The target is ferrous iron transport protein A from a Cloacimonadota bacterium, or possibly one domain of it. The binding site combines two helical segments, a strand and neighboring loops.

Target sequence: MRNKPLNKGHQHNDNQHHHGQKTIHDLRNGESSEIKDILGGRQFINKAESLGIRKGVKITKVSSQMMHGPVTIKVGQTQIALGHRMANKIIVK

The binder is an antibody Fv, which starts as: VH: QVQLQQSRAELARPGASVKMSCKASGYTFTKYSIQWVKQRPGQALEWIGYIDPSSGSTKNNQKFKDKATLTADKSSSTAYMQLSSLTSDDSAVYYCARFYDALEYWGQGTTLTVSS VL: DIVLTQSPAILSVTPGDSVSLSCRASQSVRVLLHWYQQRSHESPRLLITYADWLDSGIPSRFSGNGSGTDFTLNINSVETEDFGMYFCQQQLTISMTFGGGTKLEIK

Binder residues are marked HC (heavy chain) or LC (light chain), and unmarked residues belong to the target. Numbering is sequential along each chain and follows no antibody scheme. All structures and binding effects here are computed, and none has been tested experimentally.

At the start, the HC loops reach the target's Met66 to Pro70 loop, His84 and Arg85, while the LC loops cover the helix bearing Lys47 and Leu51 and the strand at Ile80. Each mutant is made from the parent, the best design so far, and compared with it.

## Mutant 1

What does LC V31I do in CDR-L1?

Prediction: The modelled interface improves, and this mutant becomes the parent. LC Ile31 lies against Lys47 and Leu51 as valine does, and its extra carbon may fill the space better. Elsewhere, HC Asp52 gains a hydrogen bond to the His68 backbone, while HC Tyr32 loses one to Gln11.

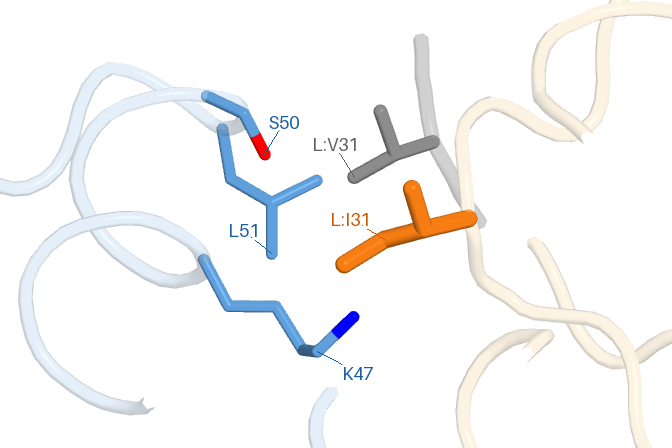
LC V31I beside Lys47, Ser50 and Leu51, with the old side chain gray, the new one orange and target residues blue. The close-ups each come from a single predicted structure, whose polar contacts are dashed; the text counts only contacts that most of the models share.

## Mutant 2

How do HC R98I and LC L92F fare together?

Prediction: The pair is predicted to be strongly deleterious. In the parent, HC Arg98 has no stable target contact, and LC Leu92 shares a backbone hydrogen bond with Ala81. The mutant cannot be placed reliably on the target, so its contacts cannot show which mutation is responsible.

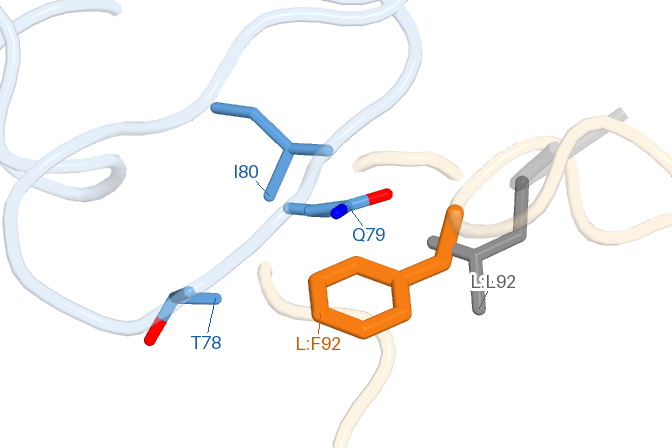
LC L92F near Thr78, Gln79 and Ile80.

## Mutant 3

What follows from HC S33P with LC L54F?

Prediction: Predicted affinity is lower. Proline rests against His68 and Gly69 but cannot donate serine's hydrogen bond to the His68 backbone, and HC Asp52 loses its bond there too. LC position 54 has no lasting target contact either way, making proline the likelier, though unproven, cause.

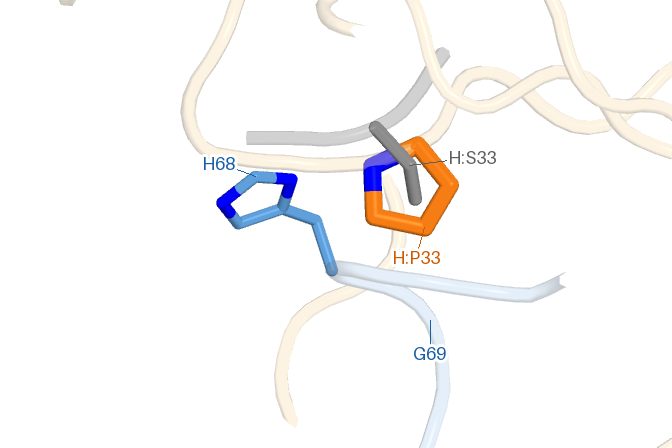
HC S33P with His68 and Gly69.

## Mutant 4

How does LC Y50W in CDR-L2 affect the interface?

Prediction: The modelled interface improves greatly, and the mutation is carried forward. Tryptophan gives up tyrosine's hydrogen bond to the Gly83 backbone, keeps the contacts with Lys47 and Met86, and adds Phe44 and Arg85. Its larger ring probably bridges the two helices better, outweighing hydrogen bonds lost by HC Tyr100 and HC Asp101.

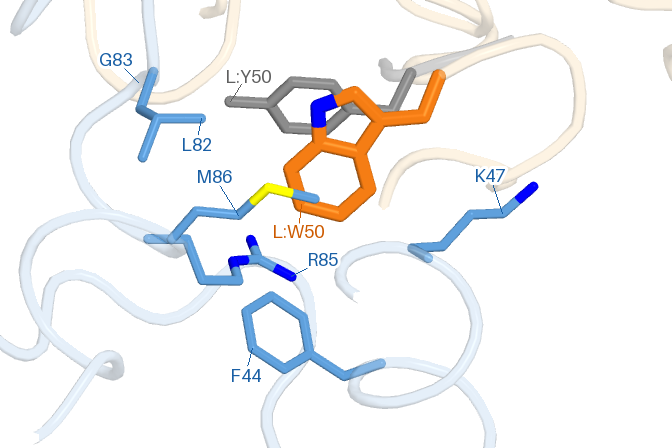
LC Y50W among Phe44, Lys47, Gly83, Arg85 and Met86.

## Mutant 5

What happens when HC D52N removes a charge from CDR-H2?

Prediction: This mutant is expected to be a much weaker binder. Aspartate hydrogen-bonds to His68 and to the backbone of Met67 and His68, whereas asparagine turns to Gln65 and Met66. The binder shifts, and HC Ser33 loses its bonds to His68. The carboxylate, with two acceptor oxygens, appears to hold this loop in register.

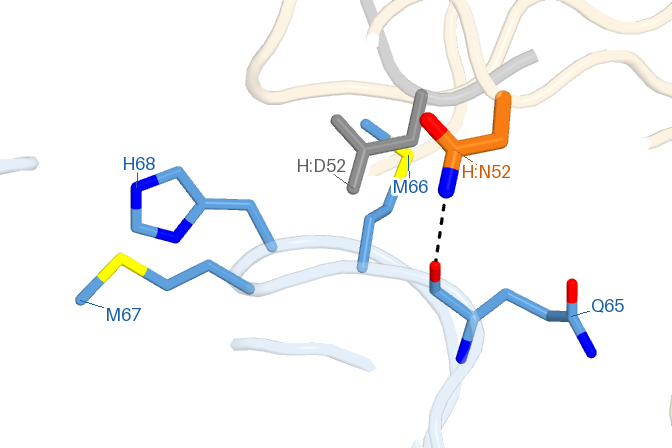
HC D52N along Gln65, Met66, Met67 and His68.

## Mutant 6

What is the effect of LC L32F plus LC Q91Y?

Prediction: Predicted affinity is far lower. LC Leu32 sits against Leu51 and Ile80, while LC Gln91 only grazes Pro70 and Ala81. Two aromatic rings may overcrowd this region, but the mutant yields no dependable binding geometry to confirm it.

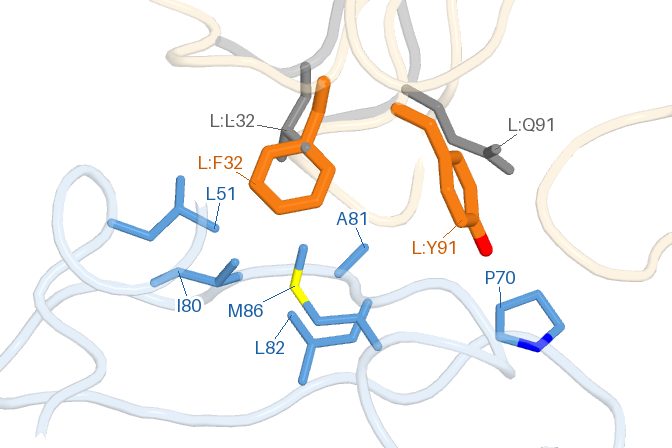
LC L32F and LC Q91Y near Leu51, Pro70, Ile80 and Ala81.

## Mutant 7

How does the design respond to HC D101P in CDR-H3?

Prediction: The modelled interface deteriorates sharply. Aspartate forms a salt bridge with Arg85 and a hydrogen bond to its backbone. Proline's side chain can do neither and also constrains the loop, which may explain why no convincing complex emerges.

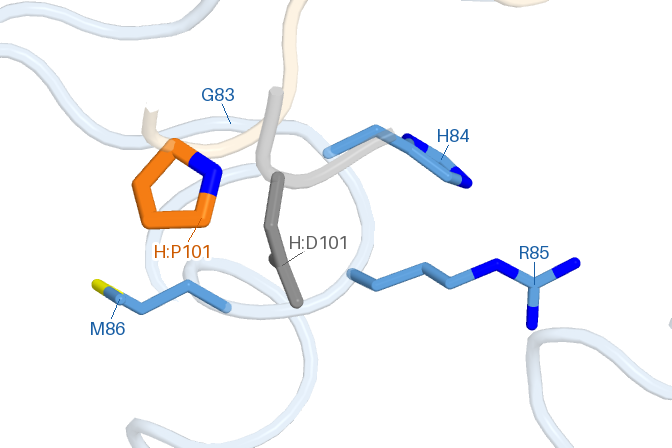
HC D101P beside Gly83, His84, Arg85 and Met86.

## Mutant 8

What does LC L32G do?

Prediction: It is predicted to be strongly deleterious. Glycine loses leucine's contacts with Leu51 and Ile80, the binder moves, and LC Trp50 comes away from Phe44 and Arg85. Leucine seems to be a hydrophobic support that also positions its neighbors.

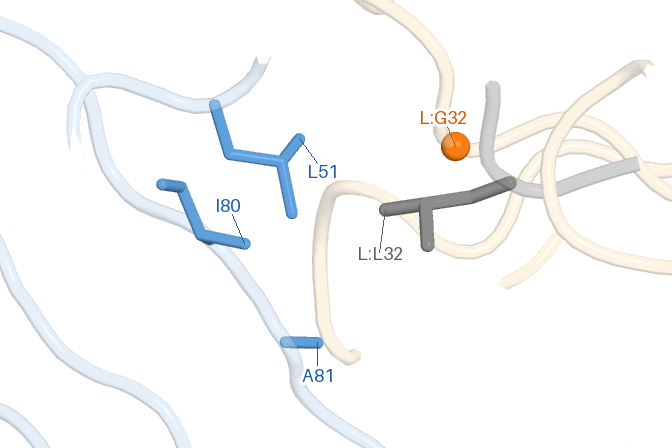
LC L32G with Leu51, Ile80 and Ala81.

## Mutant 9

What comes of LC I94F in CDR-L3?

Prediction: Predicted affinity is about the same, so the parent stays. Both side chains only brush Pro70, Thr72 and Ala81, suggesting that the ring finds little extra surface to bury. New contacts from HC Thr28 and HC Tyr32 to Gln11 bring no evident benefit.

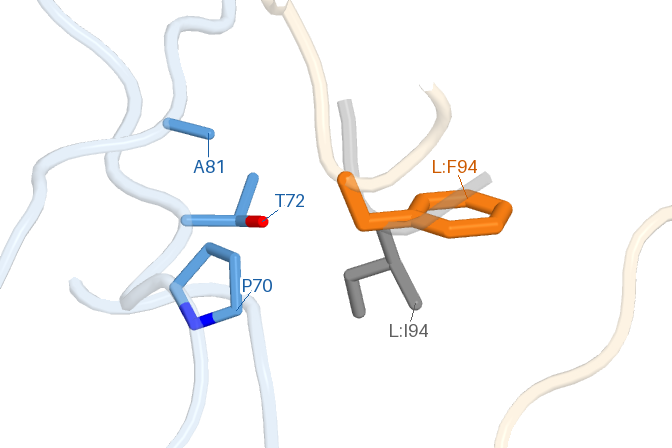
LC I94F near Pro70, Thr72 and Ala81.

## Mutant 10

How does LC R30S compare with the parent?

Prediction: The mutation is predicted to be neutral and is not kept. Arginine lies on Leu51 and hydrogen-bonds to its backbone, while serine hardly reaches the target. Either those contacts matter little, or a new one between LC Ile31 and Ser50 compensates.

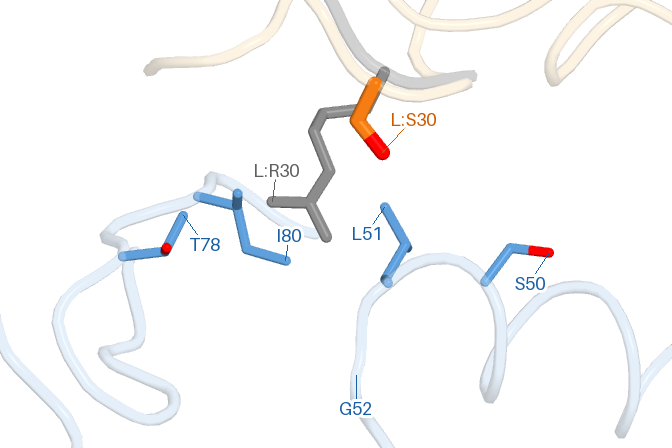
LC R30S beside Ser50, Leu51 and Thr78.

## Mutant 11

What is the result of HC Y100F?

Prediction: The mutant is expected to be a weaker binder. Phenylalanine retains the backbone hydrogen bond with His84 and the packing against His84 and Arg85, but loses contact with His12. The hydroxyl may help by extending toward that polar loop, although the parent shows no steady hydrogen bond from it.

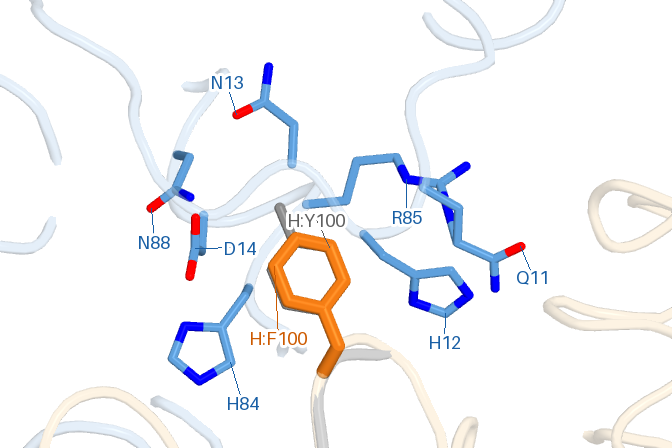
HC Y100F among His12, His84, Arg85 and Asn88.

## Mutant 12

What happens when HC S54E accompanies LC W50Y?

Prediction: The modelled interface deteriorates greatly. Glutamate keeps serine's hydrogen bond to His68 and adds packing there. Tyrosine regains its bond to Gly83 but loses Phe44, Arg85 and Met86. Given mutant 4, the reversion probably explains much of the decline, while the glutamate's own effect is unknown.

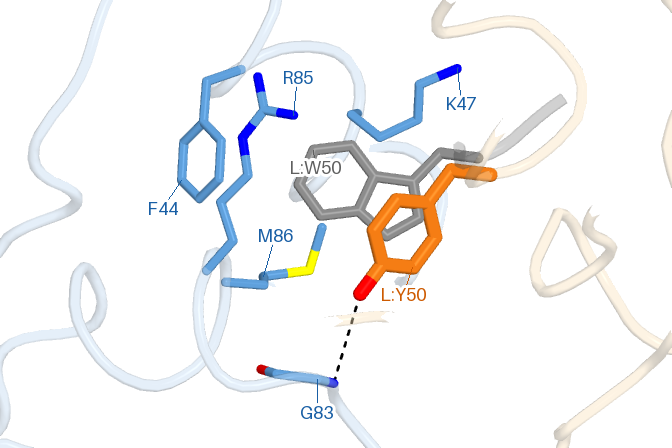
LC W50Y with Phe44, Lys47, Gly83, Arg85 and Met86.

## Mutant 13

How does the combination of LC W50Y and LC W53F perform?

Prediction: Predicted affinity is much lower. LC Phe53 preserves tryptophan's contacts with Gln43, Phe44 and Lys47, whereas LC Tyr50 again loses Phe44, Arg85 and Met86. This points to LC position 50, without establishing that LC W53F is harmless.

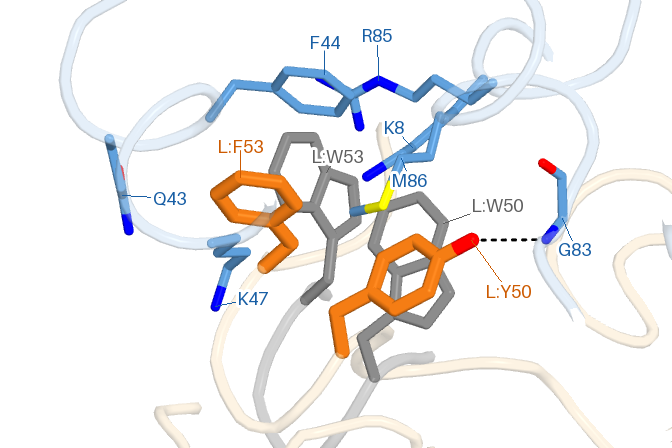
LC W53F and LC W50Y near Gln43, Phe44, Lys47 and Met86.

## Mutant 14

What do HC Y50V and LC R30L do together?

Prediction: The pair is predicted to be beneficial, and this mutant becomes the parent. HC Val50 meets Met66 in place of tyrosine's contacts with Gly69 and Pro70. LC Leu30 stays against Leu51 without arginine's hydrogen bond. In addition, LC Ile31 gains Ser50 and LC Ile94 gains Pro70. Both mutations pair nonpolar side chains with nonpolar partners, a plausible advantage, but neither can be credited alone.

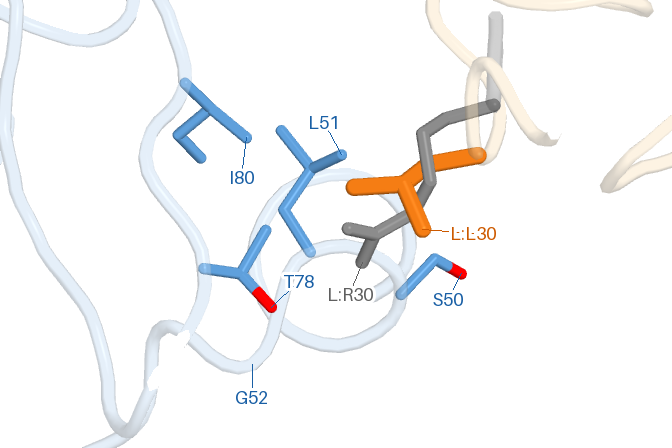
LC R30L beside Ser50, Leu51, Thr78 and Ile80.

## Mutant 15

What is the effect of LC I31W?

Prediction: A far weaker binder is expected. Tryptophan keeps isoleucine's packing against Lys47 and Leu51, reaches Met86, and hydrogen-bonds to Ser50 and the Lys47 backbone. However, LC Leu32 loses Leu51 and LC Trp50 loses Met86. The bulky ring apparently makes its contacts at its neighbors' expense.

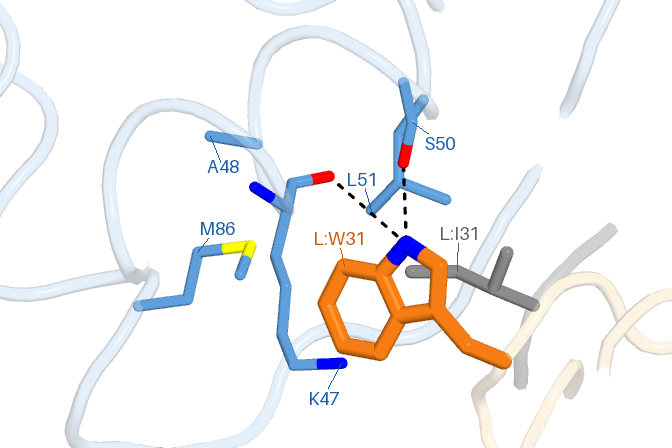
LC I31W among Lys47, Ser50, Leu51 and Met86.

## Mutant 16

What follows from HC S33H with HC Y105N?

Prediction: Predicted affinity is essentially unchanged, and the parent is retained. Histidine trades serine's bonds to His68 for bonds to the Met67 and Gly69 backbone, and rests against Met66 and Gly69. The binder shifts, and HC Asp52 loses its packing and backbone bond at His68, so gains and losses may cancel. HC position 105 makes no persistent target contact in either form.

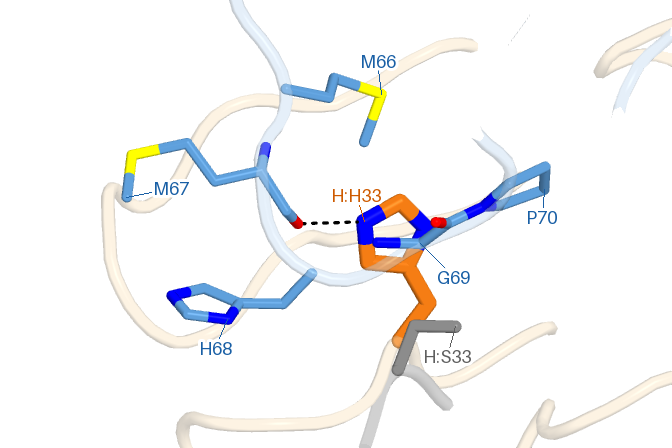
HC S33H along Met66, Met67, His68, Gly69 and Pro70.

## The final design and what the target favors

Mutant 14 is the best design overall. It carries HC Y50V, LC R30L, LC V31I and LC Y50W, has a confidently modelled interface, and is expected to be a much stronger binder than the starting Fv.

Final sequence: VH: QVQLQQSRAELARPGASVKMSCKASGYTFTKYSIQWVKQRPGQALEWIGVIDPSSGSTKNNQKFKDKATLTADKSSSTAYMQLSSLTSDDSAVYYCARFYDALEYWGQGTTLTVSS VL: DIVLTQSPAILSVTPGDSVSLSCRASQSVLILLHWYQQRSHESPRLLITWADWLDSGIPSRFSGNGSGTDFTLNINSVETEDFGMYFCQQQLTISMTFGGGTKLEIK

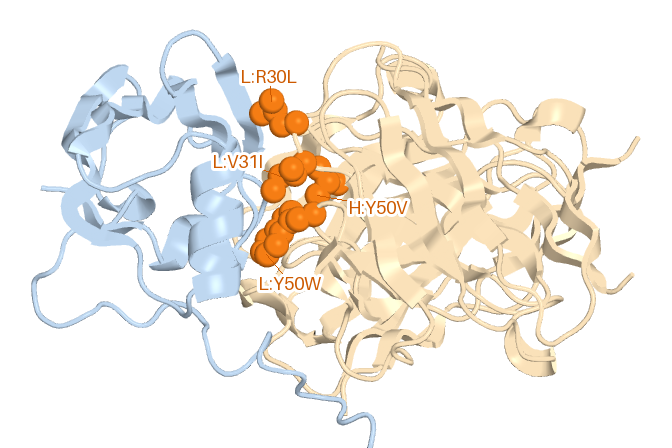
The whole final complex, with the target pale blue, the binder pale orange and side chains that differ from the start as orange spheres.

On the helical face, the predictions favor tryptophan at LC 50, spanning Phe44, Lys47, Arg85 and Met86. Around Leu51 they favor medium-sized aliphatic side chains: isoleucine at LC 31 and leucine at LC 32. LC 30 is more permissive, and leucine there is favored in combination with valine at HC 50. Packing by LC Trp53 and HC Phe99, the LC Asp52 salt bridge to Lys47 and the LC Leu92 backbone bond to Ala81 complete the interface, though none is probed alone.

On the HC side, the predictions favor aspartate at HC 52 for the backbone of Met67 and His68, aspartate at HC 101 for Arg85, tyrosine at HC 100 against His84, and probably a hydrogen-bonding side chain at HC 33. They argue against asparagine or proline in place of those respective aspartates, glycine at LC 32, a return to tyrosine at LC 50, and bulk at LC 31 that displaces neighboring contacts.